# An antibody Fv against a fungal DUF1748-domain-containing protein

Target, a DUF1748-domain-containing protein from Fungi: MTFGKIIHLSFDLVLVSTVLAGVKRSTGLVIKTEDIGSSDIRYAVDRYLGVGEWVLDASVTYMSNSPYFTRKR

Starting Fv, with its heavy chain (HC) and light chain (LC) each numbered sequentially: VH: EVQLVQSGAEVKKPGSSVKVSCKASGGDFSIYYFSWVRQAPGQGLEWMGAILPLFSFTNYAQKFQGRVTITADESTSTAYMELSSLRSEDTAVYYCARSFTSFSPLDYWGQGTLVTVSS VL: NFMLTQPHSVSESPGKTVTISCTRSSGSIRSNDVQWYQQRPGSAPTTVIYENTKRPSGVPDRFSGSIDSSSNSASLTISGLKTEDEADYYCQSTETSDRVKIFGGGTKLTVL

All structures and changes in binding described here were predicted by computation, and none was confirmed by measurement.

## CDR-H3 and CDR-L3

In round 1, HC F100→Y was predicted to leave affinity for the target essentially intact. The phenylalanine, in CDR-H3, rested against G50 and W54 on a target helix, and tyrosine did the same. The shared aromatic ring probably supplied what this surface needed, while the added hydroxyl found no partner. The starting Fv remained the working design.

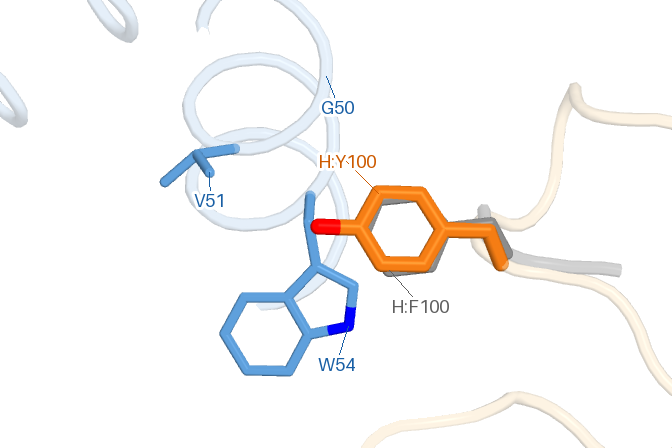
HC F100→Y beside target G50, V51 and W54, with the old side chain in gray, the new one in orange and target residues in blue. Dashes in these pictures mark polar contacts in a single prediction; only those that persist from model to model count as bonds in the text.

With the working design as the baseline, LC R99→D lowered predicted affinity in round 2. This CDR-L3 arginine had lain against target V60 and T61 and hydrogen-bonded to T61. The variant could not be placed reliably on the target, so its contacts were unknown. A short acidic side chain may have lacked the reach and been repelled by nearby target D57, but that explanation is tentative. Arginine was retained.

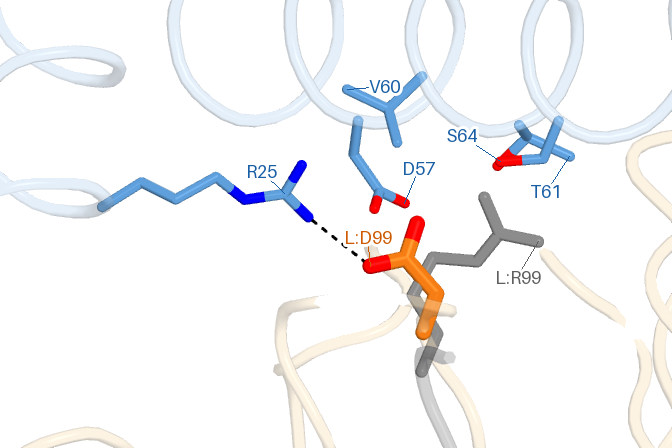
LC R99→D with target R25, D57, V60, T61 and S64.

With HC S104→R in place in round 3, the modelled binder appeared to outbind the working design by a wide margin. The CDR-H3 serine had made no lasting contact with the target, whereas arginine formed a salt bridge with target E53. Elsewhere, HC Y33 gained a hydrogen bond to the backbone of target D57, and HC L52 and F57 settled against target A58, while the salt bridge from LC D33 to target K24 disappeared. A long, positive side chain reaching an acidic partner was the likeliest source of the gain, perhaps helped by the closer fit along the helix. The mutation entered the working design.

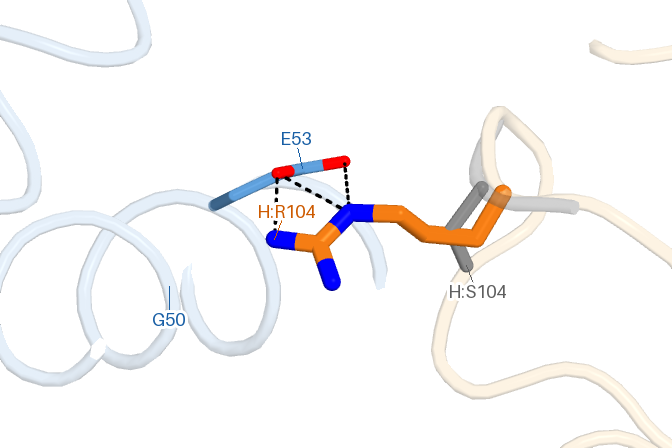
HC S104→R with target G50 and E53.

## CDR-H1 and CDR-H2 around target A58

The HC Y33→F variant of round 4 showed improved binding in the prediction. The CDR-H1 tyrosine had hydrogen-bonded to target D57 and T61 and to the backbone of D57 and A58. Phenylalanine gave up those bonds and kept only the packing against D57, so the contacts alone did not explain the gain. One possibility is that the bonds did not repay the cost of stripping water from the hydroxyl and fitting it so close to the helix. The mutation was carried forward.

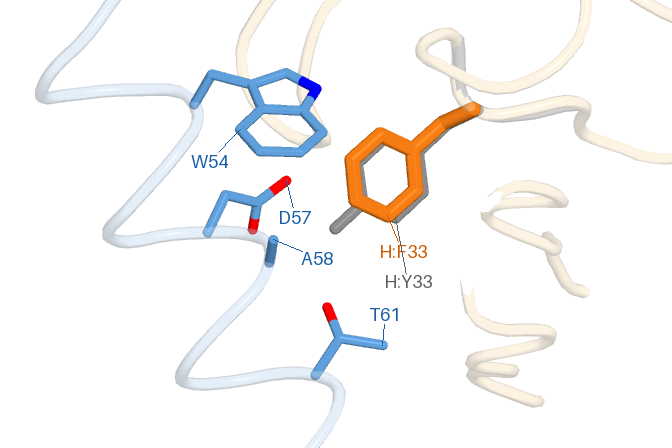
HC Y33→F with target W54, D57, A58 and T61.

In round 5, HC L52→K was predicted to lower affinity sharply. The CDR-H2 leucine had sat against target W54 and A58, and lysine kept only A58. HC F33 shifted from target D57 to T61, and HC F57 lost its contact with target A58. HC I31 gained packing against target W54 and the bridge from LC D33 to target K24 returned, but these evidently did not compensate. Placing a charge on a nonpolar patch, with no acidic partner, was probably the main cost. Leucine stayed.

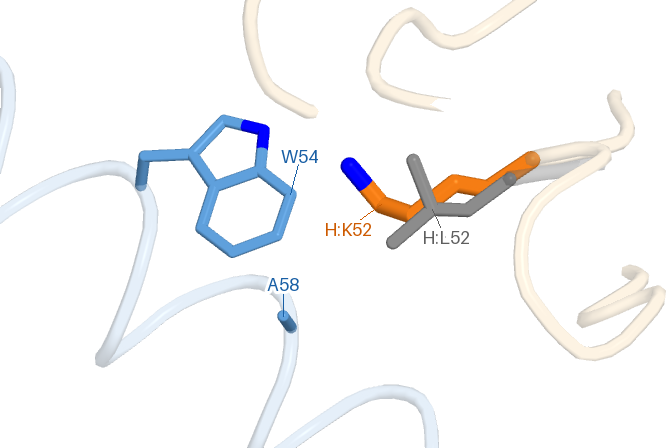
HC L52→K with target W54 and A58.

## The acidic target residues D57 and E53

Relative to the working design, LC R99→N reduced computed affinity in round 6. By this stage the arginine formed a salt bridge with target D57, lay along V60 and T61, and hydrogen-bonded to T61 and S64. Asparagine still touched V60 and made hydrogen bonds to target R25, D57 and T61, including the D57 backbone. These neutral interactions apparently could not replace the charge pairing and the longer side chain, and the mutation was set aside.

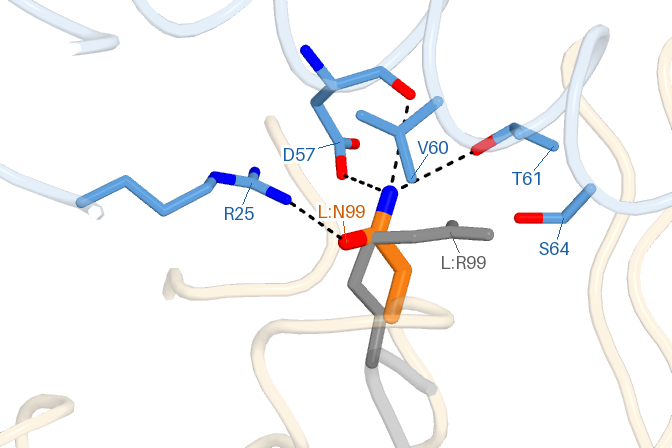
LC R99→N with target R25, D57, V60, T61 and S64.

With HC R104→K in round 7, the binder was predicted to underperform the working design. Lysine preserved the positive charge but lost the salt bridge to target E53 and found no other stable contact. HC F100 also came away from target G50, and HC T101 lost a hydrogen bond to E53, although HC F33 gained contact with target T61. Since neither serine nor lysine engaged E53, the position seemed to need arginine's reach and its flat guanidinium group, which pairs well with a carboxylate. Arginine was kept.

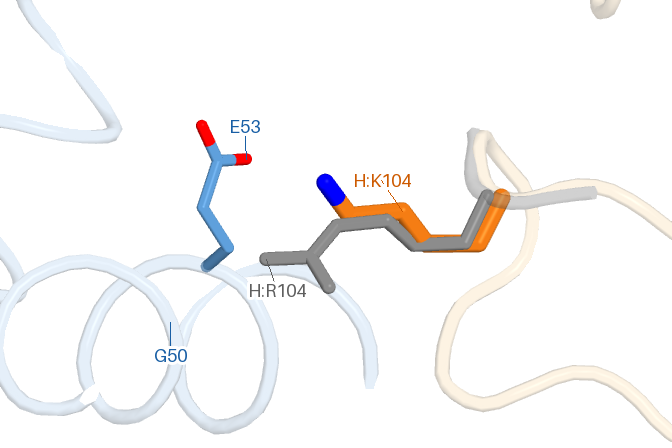
HC R104→K with target G50 and E53.

## CDR-H2 near target Y62, and CDR-L1

In round 8, the HC F57→G variant showed stronger predicted binding. The CDR-H2 phenylalanine had covered target A58, T61 and Y62, while glycine only grazed T61 and N65. The surrounding contacts rearranged: HC F55 moved onto target A58, HC I31 onto W54 and HC F33 onto T61. In exchange, HC L52 left target W54, LC T96 left target R25, and HC T101 lost its hydrogen bond to E53. Removing the ring may have let neighbouring residues seat better, or glycine may have allowed a more relaxed loop backbone. The mutation joined the working design.

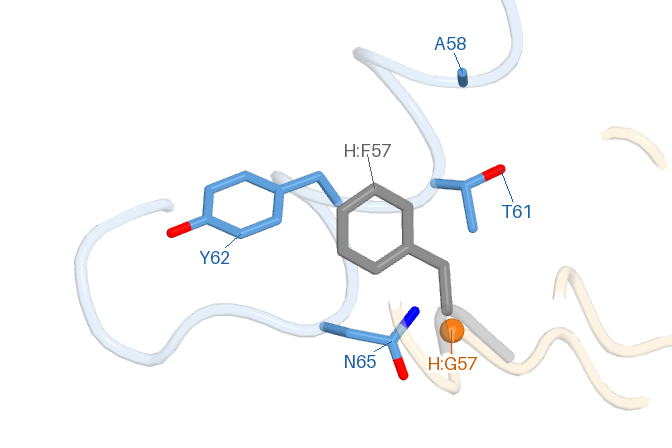
HC F57→G with target A58, T61, Y62 and N65.

LC R30→G, in round 9, was predicted to leave affinity about where it was. Neither residue at this CDR-L1 position made a persistent contact with the target, which probably explains why even a drastic change in size and charge mattered so little. The working design was unchanged.

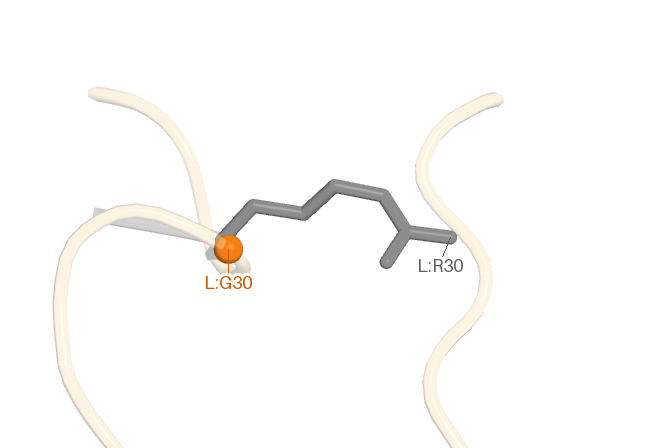
LC R30→G, with no target residue close enough to be drawn.

## CDR-H1 and CDR-H2 around target T61 and N65

Against the working design, HC F33→S kept computed affinity near baseline in round 10. Phenylalanine had leaned on target D57 and T61, whereas serine held no consistent contact. Meanwhile LC T96 regained target R25, and LC R99 added a hydrogen bond to the backbone of target D57, which may have offset the loss. Read with round 4, this suggested that removing tyrosine's hydroxyl from the tip of the ring had mattered more than keeping the ring itself. Phenylalanine remained.

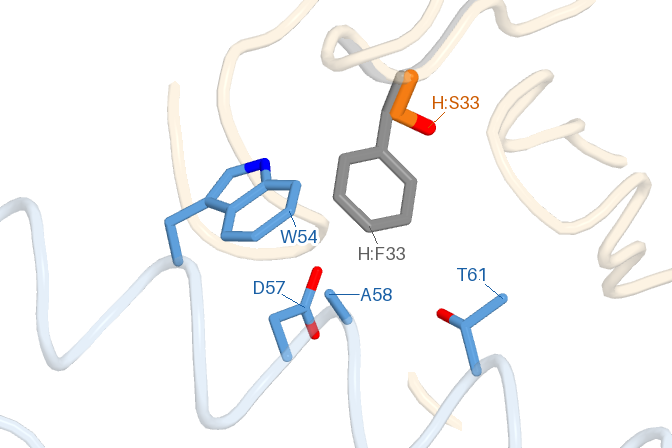
HC F33→S with target W54, D57, A58 and T61.

Carrying HC L52→T in round 11, the modelled binder appeared to fall short of the working design. Leucine now touched target A58 and T61, and the shorter, more polar threonine reached only T61, although LC T96 picked up target R25. Together with the lysine result, this pointed to a need for a nonpolar side chain large enough to fill the space against the helix. The mutation was dropped.

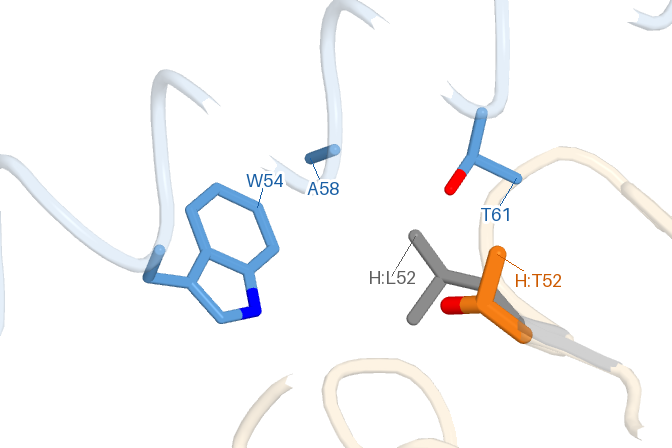
HC L52→T with target W54, A58 and T61.

The HC T58→K variant of round 12 showed essentially unchanged binding in the prediction. The CDR-H2 threonine had hydrogen-bonded to target N65 through both its backbone and its side chain, and lysine kept the backbone bond. The hydroxyl's bond therefore seemed to add little, as is common where water can serve equally well. Threonine stayed.

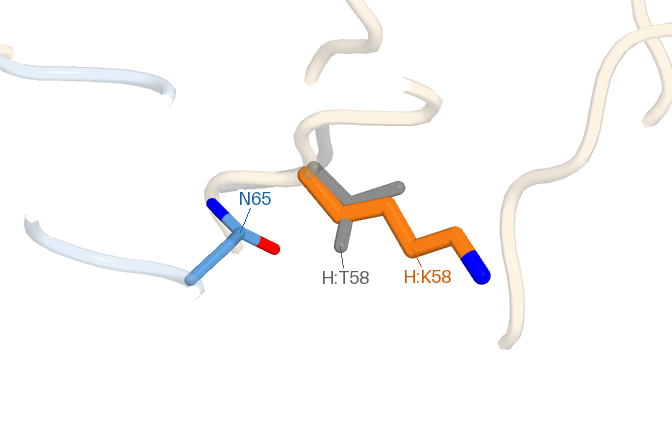
HC T58→K with target N65.

## CDR-H3 and CDR-H1 around target W54 and D57

In round 13, HC T101→V was predicted to leave affinity largely intact. The CDR-H3 threonine had nestled against target E53, W54 and D57, and valine retained W54 and D57. These side chains have nearly the same branched shape, so shape probably counted for more than polarity here. The mutation was not adopted.

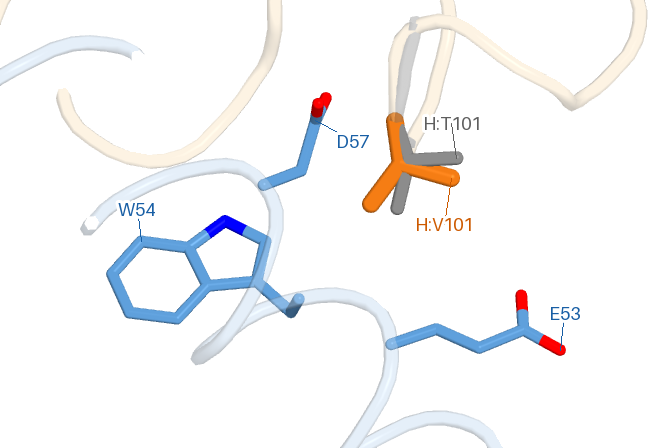
HC T101→V with target E53, W54 and D57.

Compared with the working design, HC I31→L held predicted affinity about level in round 14. Both residues at this CDR-H1 position lay against target W54 and hydrogen-bonded to it through their own backbone. Exchanging one nonpolar isomer for another apparently disturbed neither role, and isoleucine was retained.

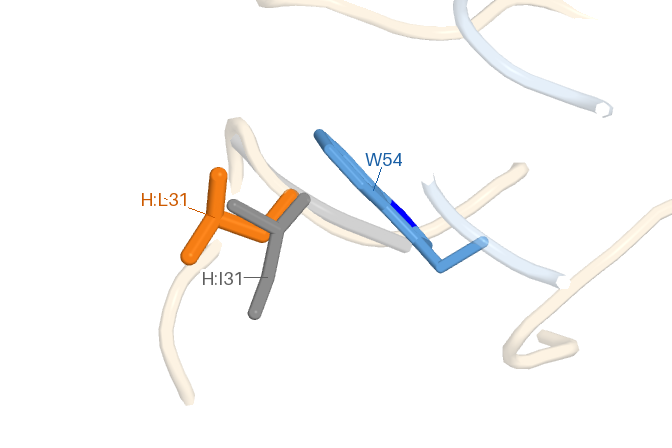
HC I31→L with target W54.

With HC S102→N in place in round 15, the modelled binder appeared to match the working design. The CDR-H3 serine had hydrogen-bonded to target D57 through its backbone and side chain. Asparagine did likewise, and both it and HC F103 gained packing against D57. The preserved hydrogen bonds may have been what counted, since the extra contact brought no clear benefit. Serine stayed.

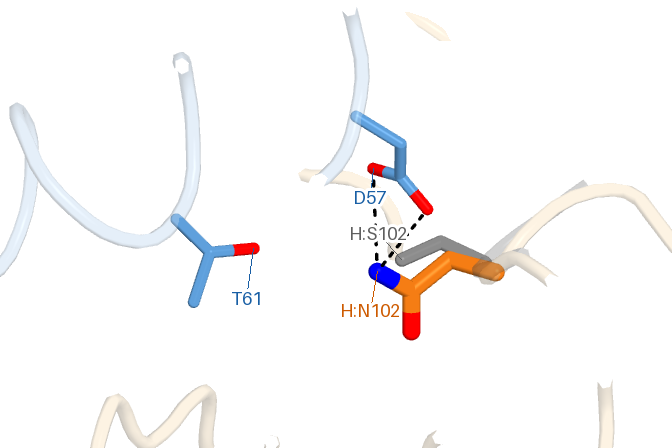
HC S102→N with target D57 and T61.

## CDR-H2 facing target T61, Y62 and N65

In round 16, the HC G57→T variant showed reduced binding in the prediction. Where glycine had only brushed the target, threonine pressed against T61, Y62 and N65. HC L52 returned to target W54 and LC T96 to target R25, while HC F55 lost target A58, partly reversing the shifts of round 8. Both phenylalanine and threonine thus touched more of the target than glycine yet fared worse, suggesting that a side chain here strained the loop or kept HC F55 from its better position. Glycine was kept.

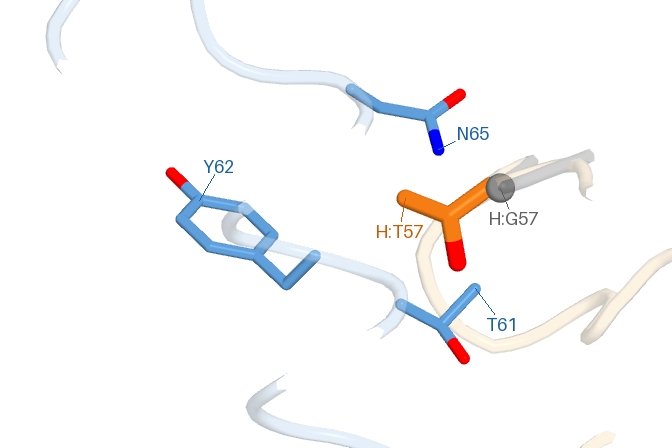
HC G57→T with target T61, Y62 and N65.

## The interface as a whole

The best design overall carried HC Y33→F + HC F57→G + HC S104→R. It was predicted to bind far better than the starting Fv, and its interface was modelled with confidence.

Its sequence: VH: EVQLVQSGAEVKKPGSSVKVSCKASGGDFSIYFFSWVRQAPGQGLEWMGAILPLFSGTNYAQKFQGRVTITADESTSTAYMELSSLRSEDTAVYYCARSFTSFRPLDYWGQGTLVTVSS VL: NFMLTQPHSVSESPGKTVTISCTRSSGSIRSNDVQWYQQRPGSAPTTVIYENTKRPSGVPDRFSGSIDSSSNSASLTISGLKTEDEADYYCQSTETSDRVKIFGGGTKLTVL

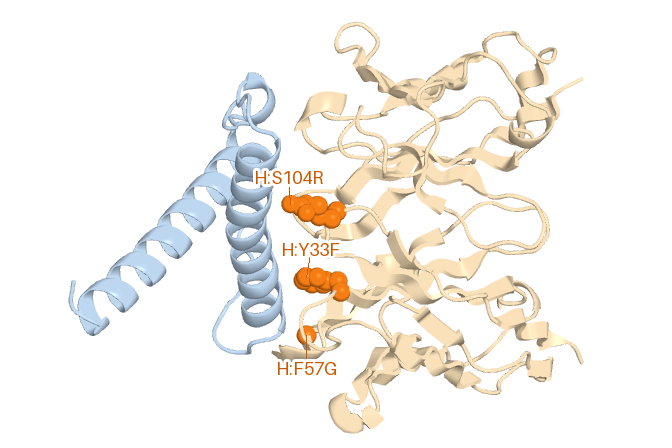
The whole final complex, with the target in pale blue, the binder in pale orange and the side chains that differ from the start as orange spheres.

The predictions favored a binder that followed the target's helical face from G50 to N65 and met its acidic residues with arginine: HC R104 for target E53, and LC R99 for D57 and the adjoining V60 and T61. They also favored a sizeable nonpolar side chain, leucine, at HC 52 against target A58, and glycine at HC 57, with HC F55 lying on target A58 and Y62.

Around target W54, similar side chains were interchangeable in the models: an aromatic ring at HC 100, a small branched residue at HC 101 and an aliphatic one at HC 31. HC 102 accepted serine or asparagine as a hydrogen-bond partner for target D57. HC 33 did as well with serine as with phenylalanine, and the side chains at HC 58 and LC 30 seemed to matter little.

The choices to avoid, by these predictions, were lysine or threonine at HC 52, serine or lysine at HC 104, aspartate or asparagine at LC 99, tyrosine at HC 33, and phenylalanine or threonine at HC 57. At HC 33 and HC 57, the predictions preferred residues that made less direct contact with the target.